# Lab notebook: a nanobody against a bacterial flavoprotein domain

The target was a flavoprotein domain-containing protein from Bacteria.

Target sequence, numbered sequentially from 1: MFDILVLLPCTGNTIAKLANGITDTPALMAAKAHLRNNRPLLISLSTNDALGMNMKNIGILMNTKHIFFIPFAQDNPGKKPNSMISHTELLIPSIEAALEGRQIQPVIGGAPCVE

Starting nanobody, also numbered sequentially from 1: QVQLVESGGGLVQAGGSLRLSCAVSGRTSSTFAVGWFRQAPGKEREFVATIRWSSGDTLYADSVKGRFTISRDTAKNMVFLQMNSLKIEDTALYYCAVLRFLLAGGLSSENVYLYWGQGTQVTVSS

This is the structural model for those sequences.
């Protein structure tokens, strides 16, 4: 059994299903099994409705024990105001933090410019 | 510690074949997938093929589909890339990379592979 499960990318549909206890795919079943065994689940958010219908579901997951997020932000606030994606360059640090039971910070808007 | 060692690169004429090997050392019970990537001079590194360790399920880049075959030997902790009908455009440094966590998502992104080999050069001549 792996020490951590990573959902990358984690789409709005997967966010909604996970937040509402729906386990109708192998990925969602694996997520349930990890959480039941107190093993970390790391979410790499990528959805165009993060600040829309899925904001409530993201809130549920952020308040769930053993669930951690790769830091994320709005990718195009001018043209896609509800869209958010994760800073995937922070994958390794996020895994390391999650294995220690920590949420890497800042979780929203958190990556420095990598260019 | 995980170490990956590629071999089998070389010079080959267009239309020819090569077989690359990747030896994966260390704790392989944590291996989720092993992939091949390549980088031509002056270009970004690109996905070639990957294989899920437990199931043997494969994924290929469109540019190599039908010409390249990835396989693994779990008893020997080896991954192979059989490259047929080689083109000049296949000239690159080929890397083996391993994914060591459970991933629900795409296996073609290089960012999910934590450990990389040094690469083996493949040169296809006309």
């Amino acid at each position: 059994m792996f020490d951590i499960l990573v959902l990358l990318p984690c789409t709005g549909n997967t966010i909604a299903k996970l937040a509402n206890g729906i386990t109708d795919t192998p990925a969602l079943m694996a997520a349930k099994a990890h959480l039941r065994n107190n093993r970390p689940l790391l979410i790499s958010l990528s959805t165009n409705d993060a600040l829309g219908m899925n904001m409530k579901n993201i809130g549920i997951l952020m308040n769930t024990k053993h669930i951690f997020f790769i830091p994320f932000a709005q990718d195009n606030p001018g043209k896609k105001p509800n869209s958010m994606i994760s800073h995937t360059e922070l994958l390794i640090p996020s895994i390391e933090a999650a294995l220690e039971g920590r949420q890497i910070q800042p979780v929203i808007g958190g990556a420095p410019c990598v260019e | 510690q995980v170490q990956l060692v590629e071999s089998g690169g070389g010079l080959v004429q267009a239309g020819g074949s090569l077989r690359l090997s990747c030896a994966v050392s260390g704790r392989t019970s944590s291996t989720f997938a092993v992939g091949w990537f390549r980088q031509a001079p002056g270009k970004e590194r690109e996905f070639v093929a990957t294989i899920r360790w437990s199931s043997g399920d494969t994924l290929y880049a469109d540019s190599v589909k039908g010409r390249f075959t990835i396989s693994r030997d779990t008893a020997k902790n080896m991954v192979f890339l059989q490259m047929n009908s080689l083109k000049i455009e296949d000239t690159a440094l080929y890397y083996c990379a391993v994914l060591r966590f459970l991933l629900a998502g795409g296996l073609s992104s290089e960012n999910v592979y934590l450990y990389w080999g040094q690469g083996t050069q493949v040169t296809v001549s006309s």

Every structure and every binding outcome below was computed from a modelled interface, not measured at the bench.

## CDR3 at Asn111 and Val112

The first candidate carried N111G, which replaced a CDR3 asparagine with glycine. Computed binding went down. In the parent, the starting nanobody, Asn111 made only marginal contact with the target's Thr88 and Leu91. The glycine variant did not settle into a reliable modelled pose, so no new contacts could be read. Glycine has no side chain to offer a neighbour, which may be part of the reason. The parent stayed in place.

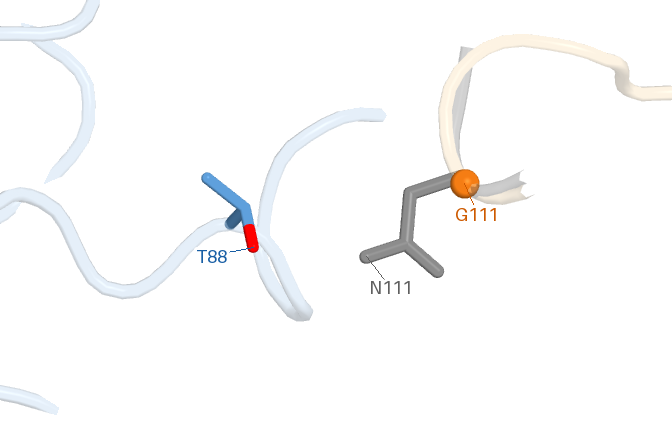
Close-up of N111G, with the old side chain in gray, the new residue in orange and the target's Thr88 in blue. Each close-up shows one of several predicted models, with close polar atoms joined by dashes; the text goes by what most predictions agree on, which may be fewer bonds.

The next candidate tested V112A, one position further along CDR3. The mutation was predicted to weaken binding by a large margin. Val112 had packed against the target's Leu8 and Leu91, two nonpolar side chains. Alanine is also nonpolar but smaller, and the likely cost was lost packing, although the variant gave no trustworthy pose in which to check this. The parent was kept.

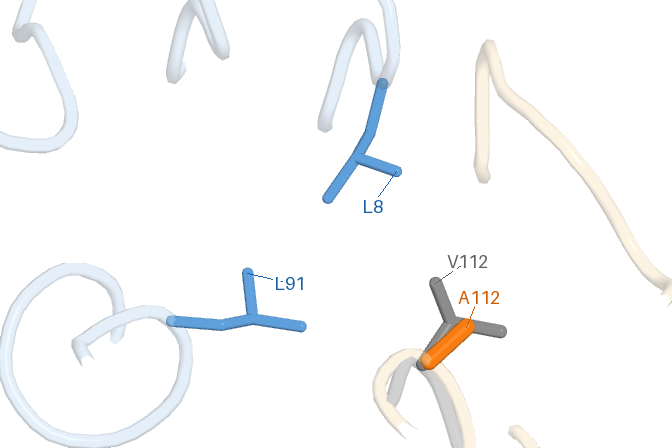
Close-up of V112A, laid onto the earlier design's pose, with the target's Leu8 and Leu91.

## Phe101, Phe32 and their CDR3 neighbours

F101N came next, exchanging a CDR3 phenylalanine for asparagine. The result was a large predicted loss. The parent's Phe101 lay against Val6 and Ile95 of the target, a nonpolar setting. Asparagine is smaller and polar and has no aromatic ring, so it probably suited that setting poorly. The model did not place the variant with confidence, and the parent was unchanged.

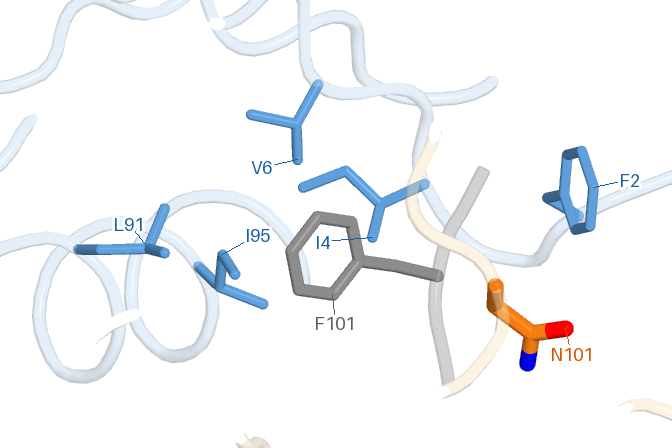
Close-up of F101N, with the target's Phe2, Ile4, Val6, Leu91 and Ile95.

In CDR1, a candidate with F32N put asparagine where the parent had phenylalanine. The modelled interaction got weaker. Phe32 had packed on the target's Phe2, one aromatic side chain against another. A small polar side chain probably could not replace that nonpolar contact, but the variant's own contacts remained unresolved. The parent carried on.

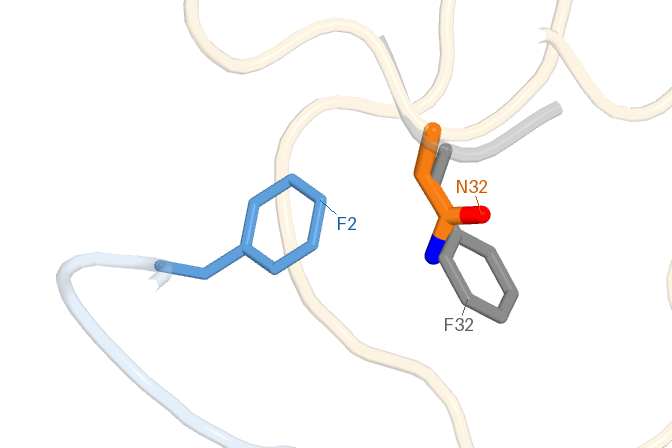
Close-up of F32N, with the target's Phe2.

The mutation L102Y returned to CDR3 and replaced leucine with the larger, aromatic tyrosine. Predicted binding was weaker. In the parent, the Leu102 side chain packed on the target's Phe2 and Leu5, while its backbone hydrogen-bonded with the backbone of Ile4 and Val6. Tyrosine's extra bulk may have been hard to fit among these neighbours. With no dependable pose for the variant, it is unclear which of the contacts suffered. The parent was retained.

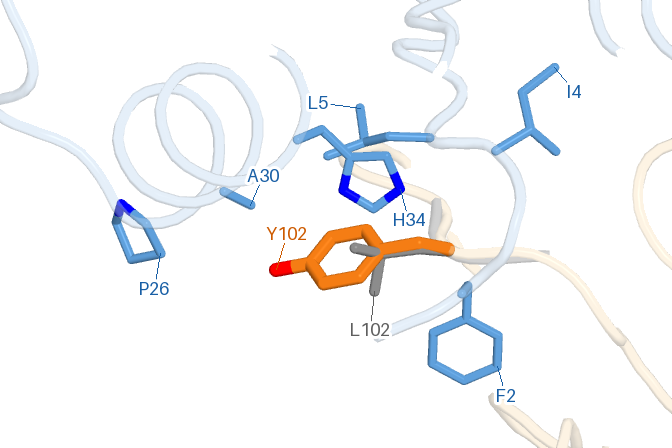
Close-up of L102Y, with the target's Phe2, Ile4, Leu5, Pro26, Ala30 and His34.

Another candidate changed Phe101 again, this time to leucine: F101L. Computed binding went down by a large amount. Leucine is nonpolar, as phenylalanine is, so greasiness alone did not appear to be enough beside the target's Val6 and Ile95. The missing aromatic ring is a plausible reason. The modelled placement was again too uncertain to show what the new side chain touched, and the parent remained the same.

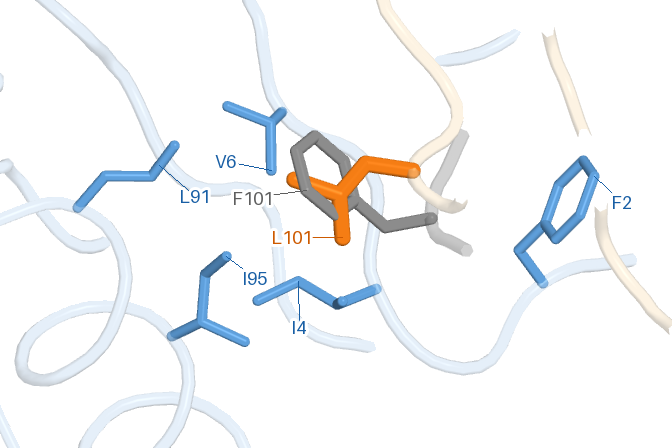
Close-up of F101L, with the target's Phe2, Ile4, Val6, Leu91 and Ile95.

F32E placed a glutamate at the CDR1 position that packed on the target's Phe2. It was predicted to weaken binding. The mutation exchanged an aromatic, nonpolar side chain for a negatively charged one, and a charge gains little from a nonpolar partner such as Phe2. That is the probable cause, though no firm pose was available to confirm it. The parent was not replaced.

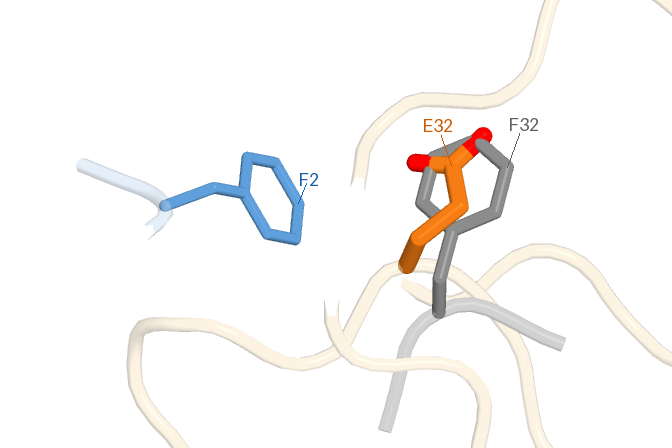
Close-up of F32E, with the target's Phe2.

One candidate combined two mutations, F32H in CDR1 and L103H in CDR3. Together they brought a large predicted loss. In the parent, Phe32 packed on the target's Phe2, and Leu103 packed on Val6 and Leu8. Both positions received histidine, which is more polar than either original residue and probably less at home against nonpolar side chains. The variant lacked a reliable pose, and because the mutations came together, the loss cannot be divided between them. The parent stood.

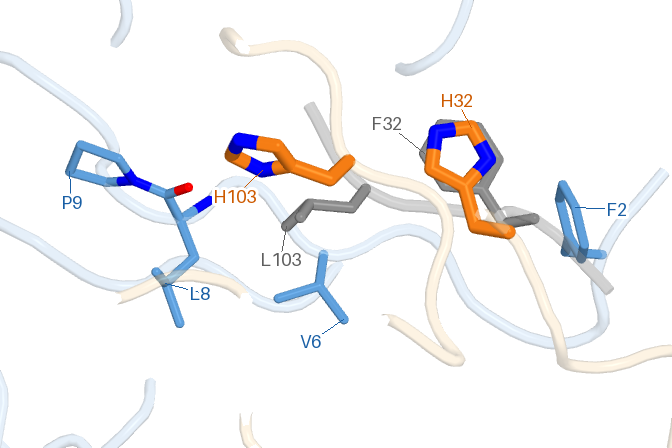
Close-up of F32H and L103H, with the target's Phe2, Val6, Leu8 and Pro9.

## CDR3 at Arg100 and position 111

R100P swapped an arginine near the start of CDR3 for proline. The mutation was predicted to strengthen binding. Arg100 had only grazed the target's Phe2, and Pro100 did no more than that. The change removed a positive charge and introduced a more rigid residue, but the contacts did not show why this helped. The R100P design became the new parent.

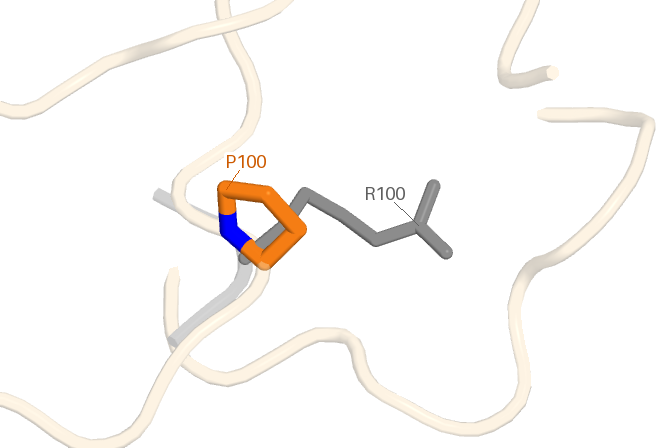
Close-up of R100P, where no target residue lies close enough to be drawn.

On that background, N111L put leucine at the position where glycine had been tried before. There was a predicted gain. Asn111 had made only slight contact with the target's Thr88 and Leu91, whereas Leu111 packed on Leu8 and Thr88. A larger nonpolar side chain probably made better use of this spot, in keeping with the weaker prediction for glycine, which has no side chain. N111L was carried forward together with R100P.

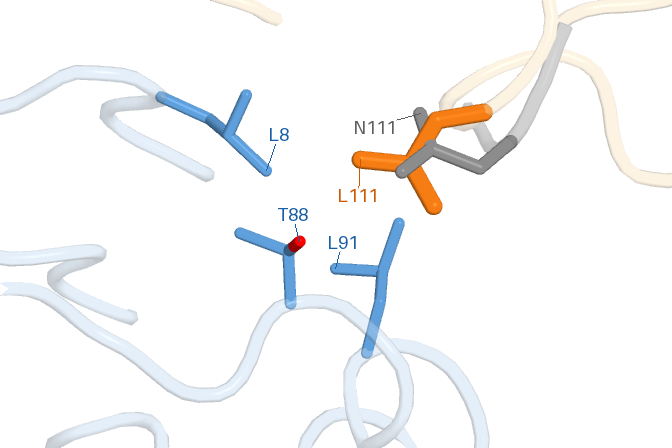
Close-up of N111L, with the target's Leu8, Thr88 and Leu91.

## Across CDR3: Leu114, Ala104 and Ser109

L114D replaced a leucine near the end of CDR3 with aspartate. The modelled interaction became much weaker. Leu114 had packed on the target's Ile92, a nonpolar partner with little to offer a negative charge. That mismatch is the likely reason, although the variant had no well-defined pose. The parent, with R100P and N111L, was kept.

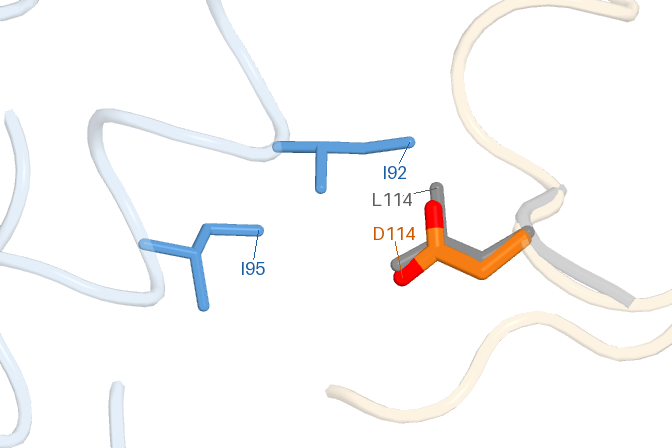
Close-up of L114D, laid onto the earlier design's pose, with the target's Ile92 and Ile95.

A104I enlarged a small alanine in the middle of CDR3 to isoleucine. Predicted binding was stronger. Ala104 had packed only on the target's Ala27. Ile104 kept that contact and added Leu5 and Leu7, while its backbone still hydrogen-bonded with the backbone of Val6 and Leu8. The added nonpolar surface probably contributed. Contacts shifted elsewhere too: Pro100 now packed on Phe2 and formed a backbone-to-backbone hydrogen bond with it, Ser30 moved from Phe2 to Met1, and Phe32 and Leu102 gave up their packing on Phe2. The A104I design became the parent.

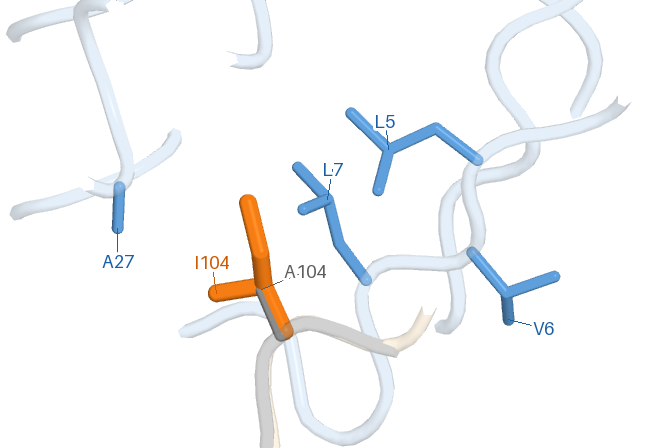
Close-up of A104I, with the target's Leu5, Val6, Leu7 and Ala27.

S109R introduced a long, positively charged side chain in place of a small serine. A large predicted loss followed. Ser109 had made no lasting contact with the target, so there was no obvious interaction to lose, and the model did not settle on a pose for Arg109. The contacts therefore leave the result unexplained. The parent was unchanged.

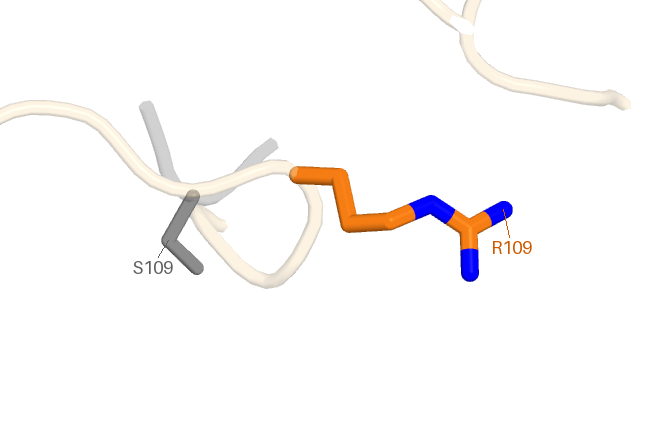
Close-up of S109R, where no target residue lies close enough to be drawn.

## Positions 114 and 101

L114N tried asparagine, which is polar but uncharged, at position 114. Computed binding fell sharply. The parent's Leu114 packed on the target's Phe2 and Ile92; Asn114 kept Ile92 but lost Phe2. Pro100 also lost both its packing on Phe2 and its backbone hydrogen bond there, while Phe32 and Leu102 regained contact with Phe2. A polar side chain was probably a poor match for these nonpolar partners. The parent held its place.

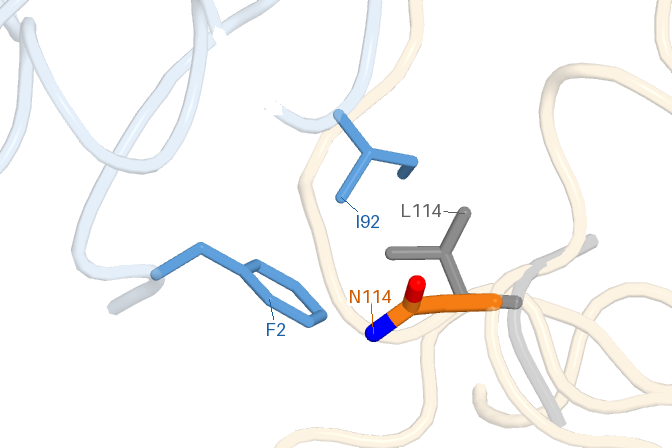
Close-up of L114N, with the target's Phe2 and Ile92.

F101M gave position 101 a flexible, nonpolar side chain without a ring. It was predicted to weaken binding by a large margin. Met101 still packed on the target's Val6 and Ile95, just as Phe101 had, so those two contacts could not account for the drop. The loss of aromaticity may have mattered, as it may have for leucine. Around it, Pro100 lost its packing and backbone hydrogen bond with Phe2, and Ser30 no longer packed on Met1. The parent was retained.

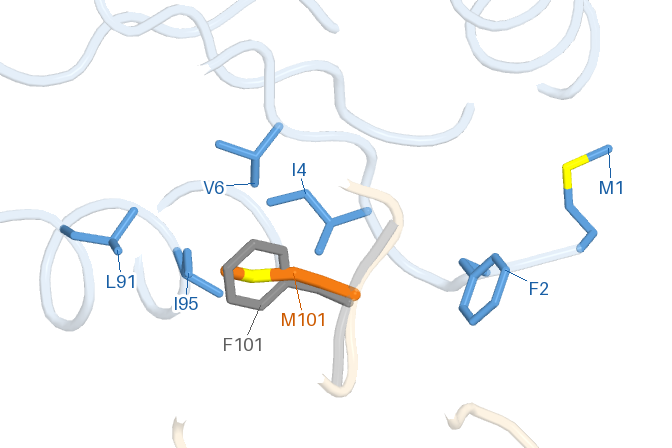
Close-up of F101M, with the target's Met1, Phe2, Ile4, Val6, Leu91 and Ile95.

A paired candidate brought F101Y and L114M together. The pair gave a predicted gain. Tyr101 kept the contacts of Phe101 with the target's Val6 and Ile95 and added Ile4. Met114 kept Phe2 and Ile92 and added Ile95. Val112 also packed on Leu91, while Gly106 lost its backbone hydrogen bond with Leu8. Tyrosine preserved an aromatic ring and methionine a nonpolar side chain, which may be why both were tolerated, but the pair does not show which one helped. Both mutations entered the new parent.

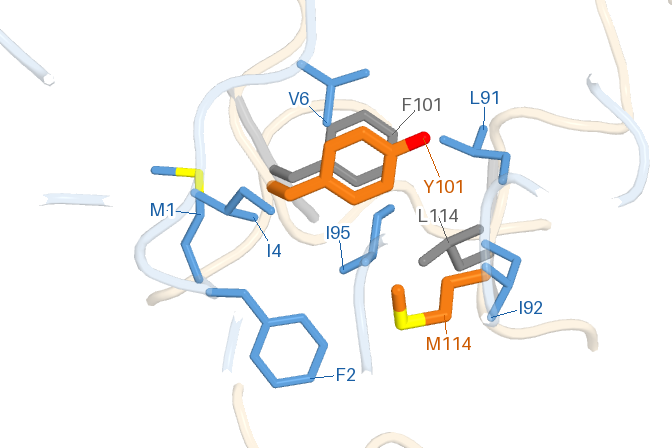
Close-up of F101Y and L114M, with the target's Met1, Phe2, Ile4, Val6, Leu91, Ile92 and Ile95.

## CDR1 at Thr31

T31N exchanged one small polar residue for another in CDR1. Predicted binding was essentially unchanged. Thr31 had only brushed the target's Met1, and Asn31 did the same. With similar polarity and so little contact on either side, a small effect is unsurprising. The parent was kept.

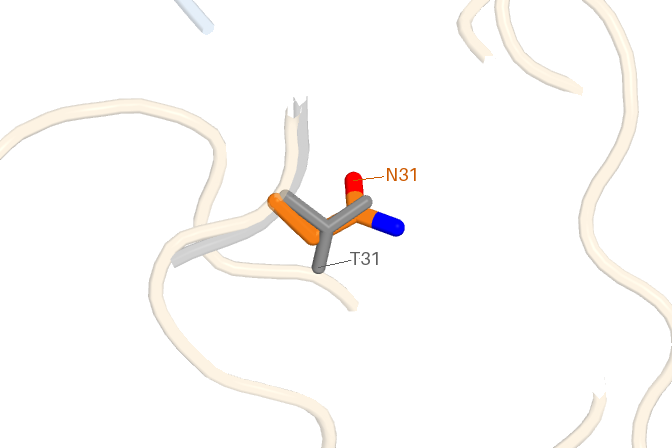
Close-up of T31N, where no target residue lies close enough to be drawn.

## The final interface

The best design overall was the parent carrying R100P, N111L, A104I, F101Y and L114M. Its predicted binding was far stronger than that of the starting nanobody, and its modelled interface was confident.

Final nanobody sequence: QVQLVESGGGLVQAGGSLRLSCAVSGRTSSTFAVGWFRQAPGKEREFVATIRWSSGDTLYADSVKGRFTISRDTAKNMVFLQMNSLKIEDTALYYCAVLPYLLIGGLSSELVYMYWGQGTQVTVSS

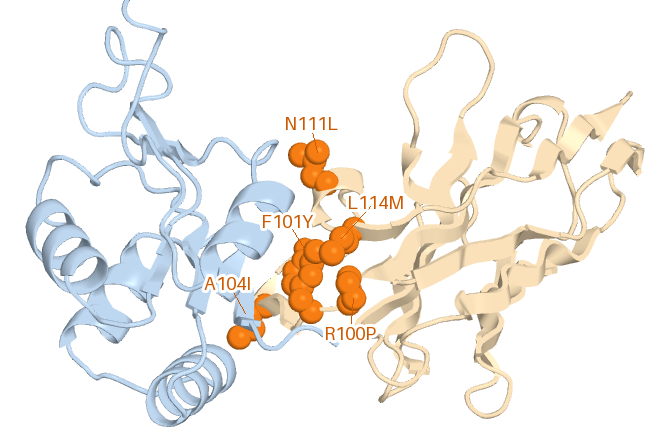
The whole final complex, with the target in pale blue, the binder in pale orange and the side chains that differ from the start as orange spheres.

## What this target wants from a binder

The predictions favor a largely nonpolar CDR3 lying along the target's Ile4 to Leu8 strand and reaching Leu91, Ile92 and Ile95. Binder position 101 appears to need an aromatic side chain: asparagine, leucine and methionine all brought large predicted losses, while tyrosine was accepted alongside L114M. Position 114 favors a nonpolar side chain, since aspartate and asparagine both fared much worse; methionine worked, but only as part of that same pair.

Position 104 favors isoleucine over alanine, with its backbone hydrogen bonds to Val6 and Leu8 preserved. Position 111 favors leucine, which packs where asparagine barely reached. Valine at 112 is worth keeping, because trimming it to alanine was costly. Leucine at 102 is preferred to tyrosine, and proline at 100 to arginine, though the reason for the proline gain remains open.

In CDR1, Phe32 is best left nonpolar and aromatic: asparagine and glutamate both weakened predicted binding. Histidine there was tested only together with L103H, so neither position can be judged from that result. Thr31 seems to matter little, at least when changed to asparagine.

The main things to avoid are polar or charged side chains facing the nonpolar patches, and lost bulk at position 112. Arginine at 109 is also best avoided, even though the contacts do not explain its penalty.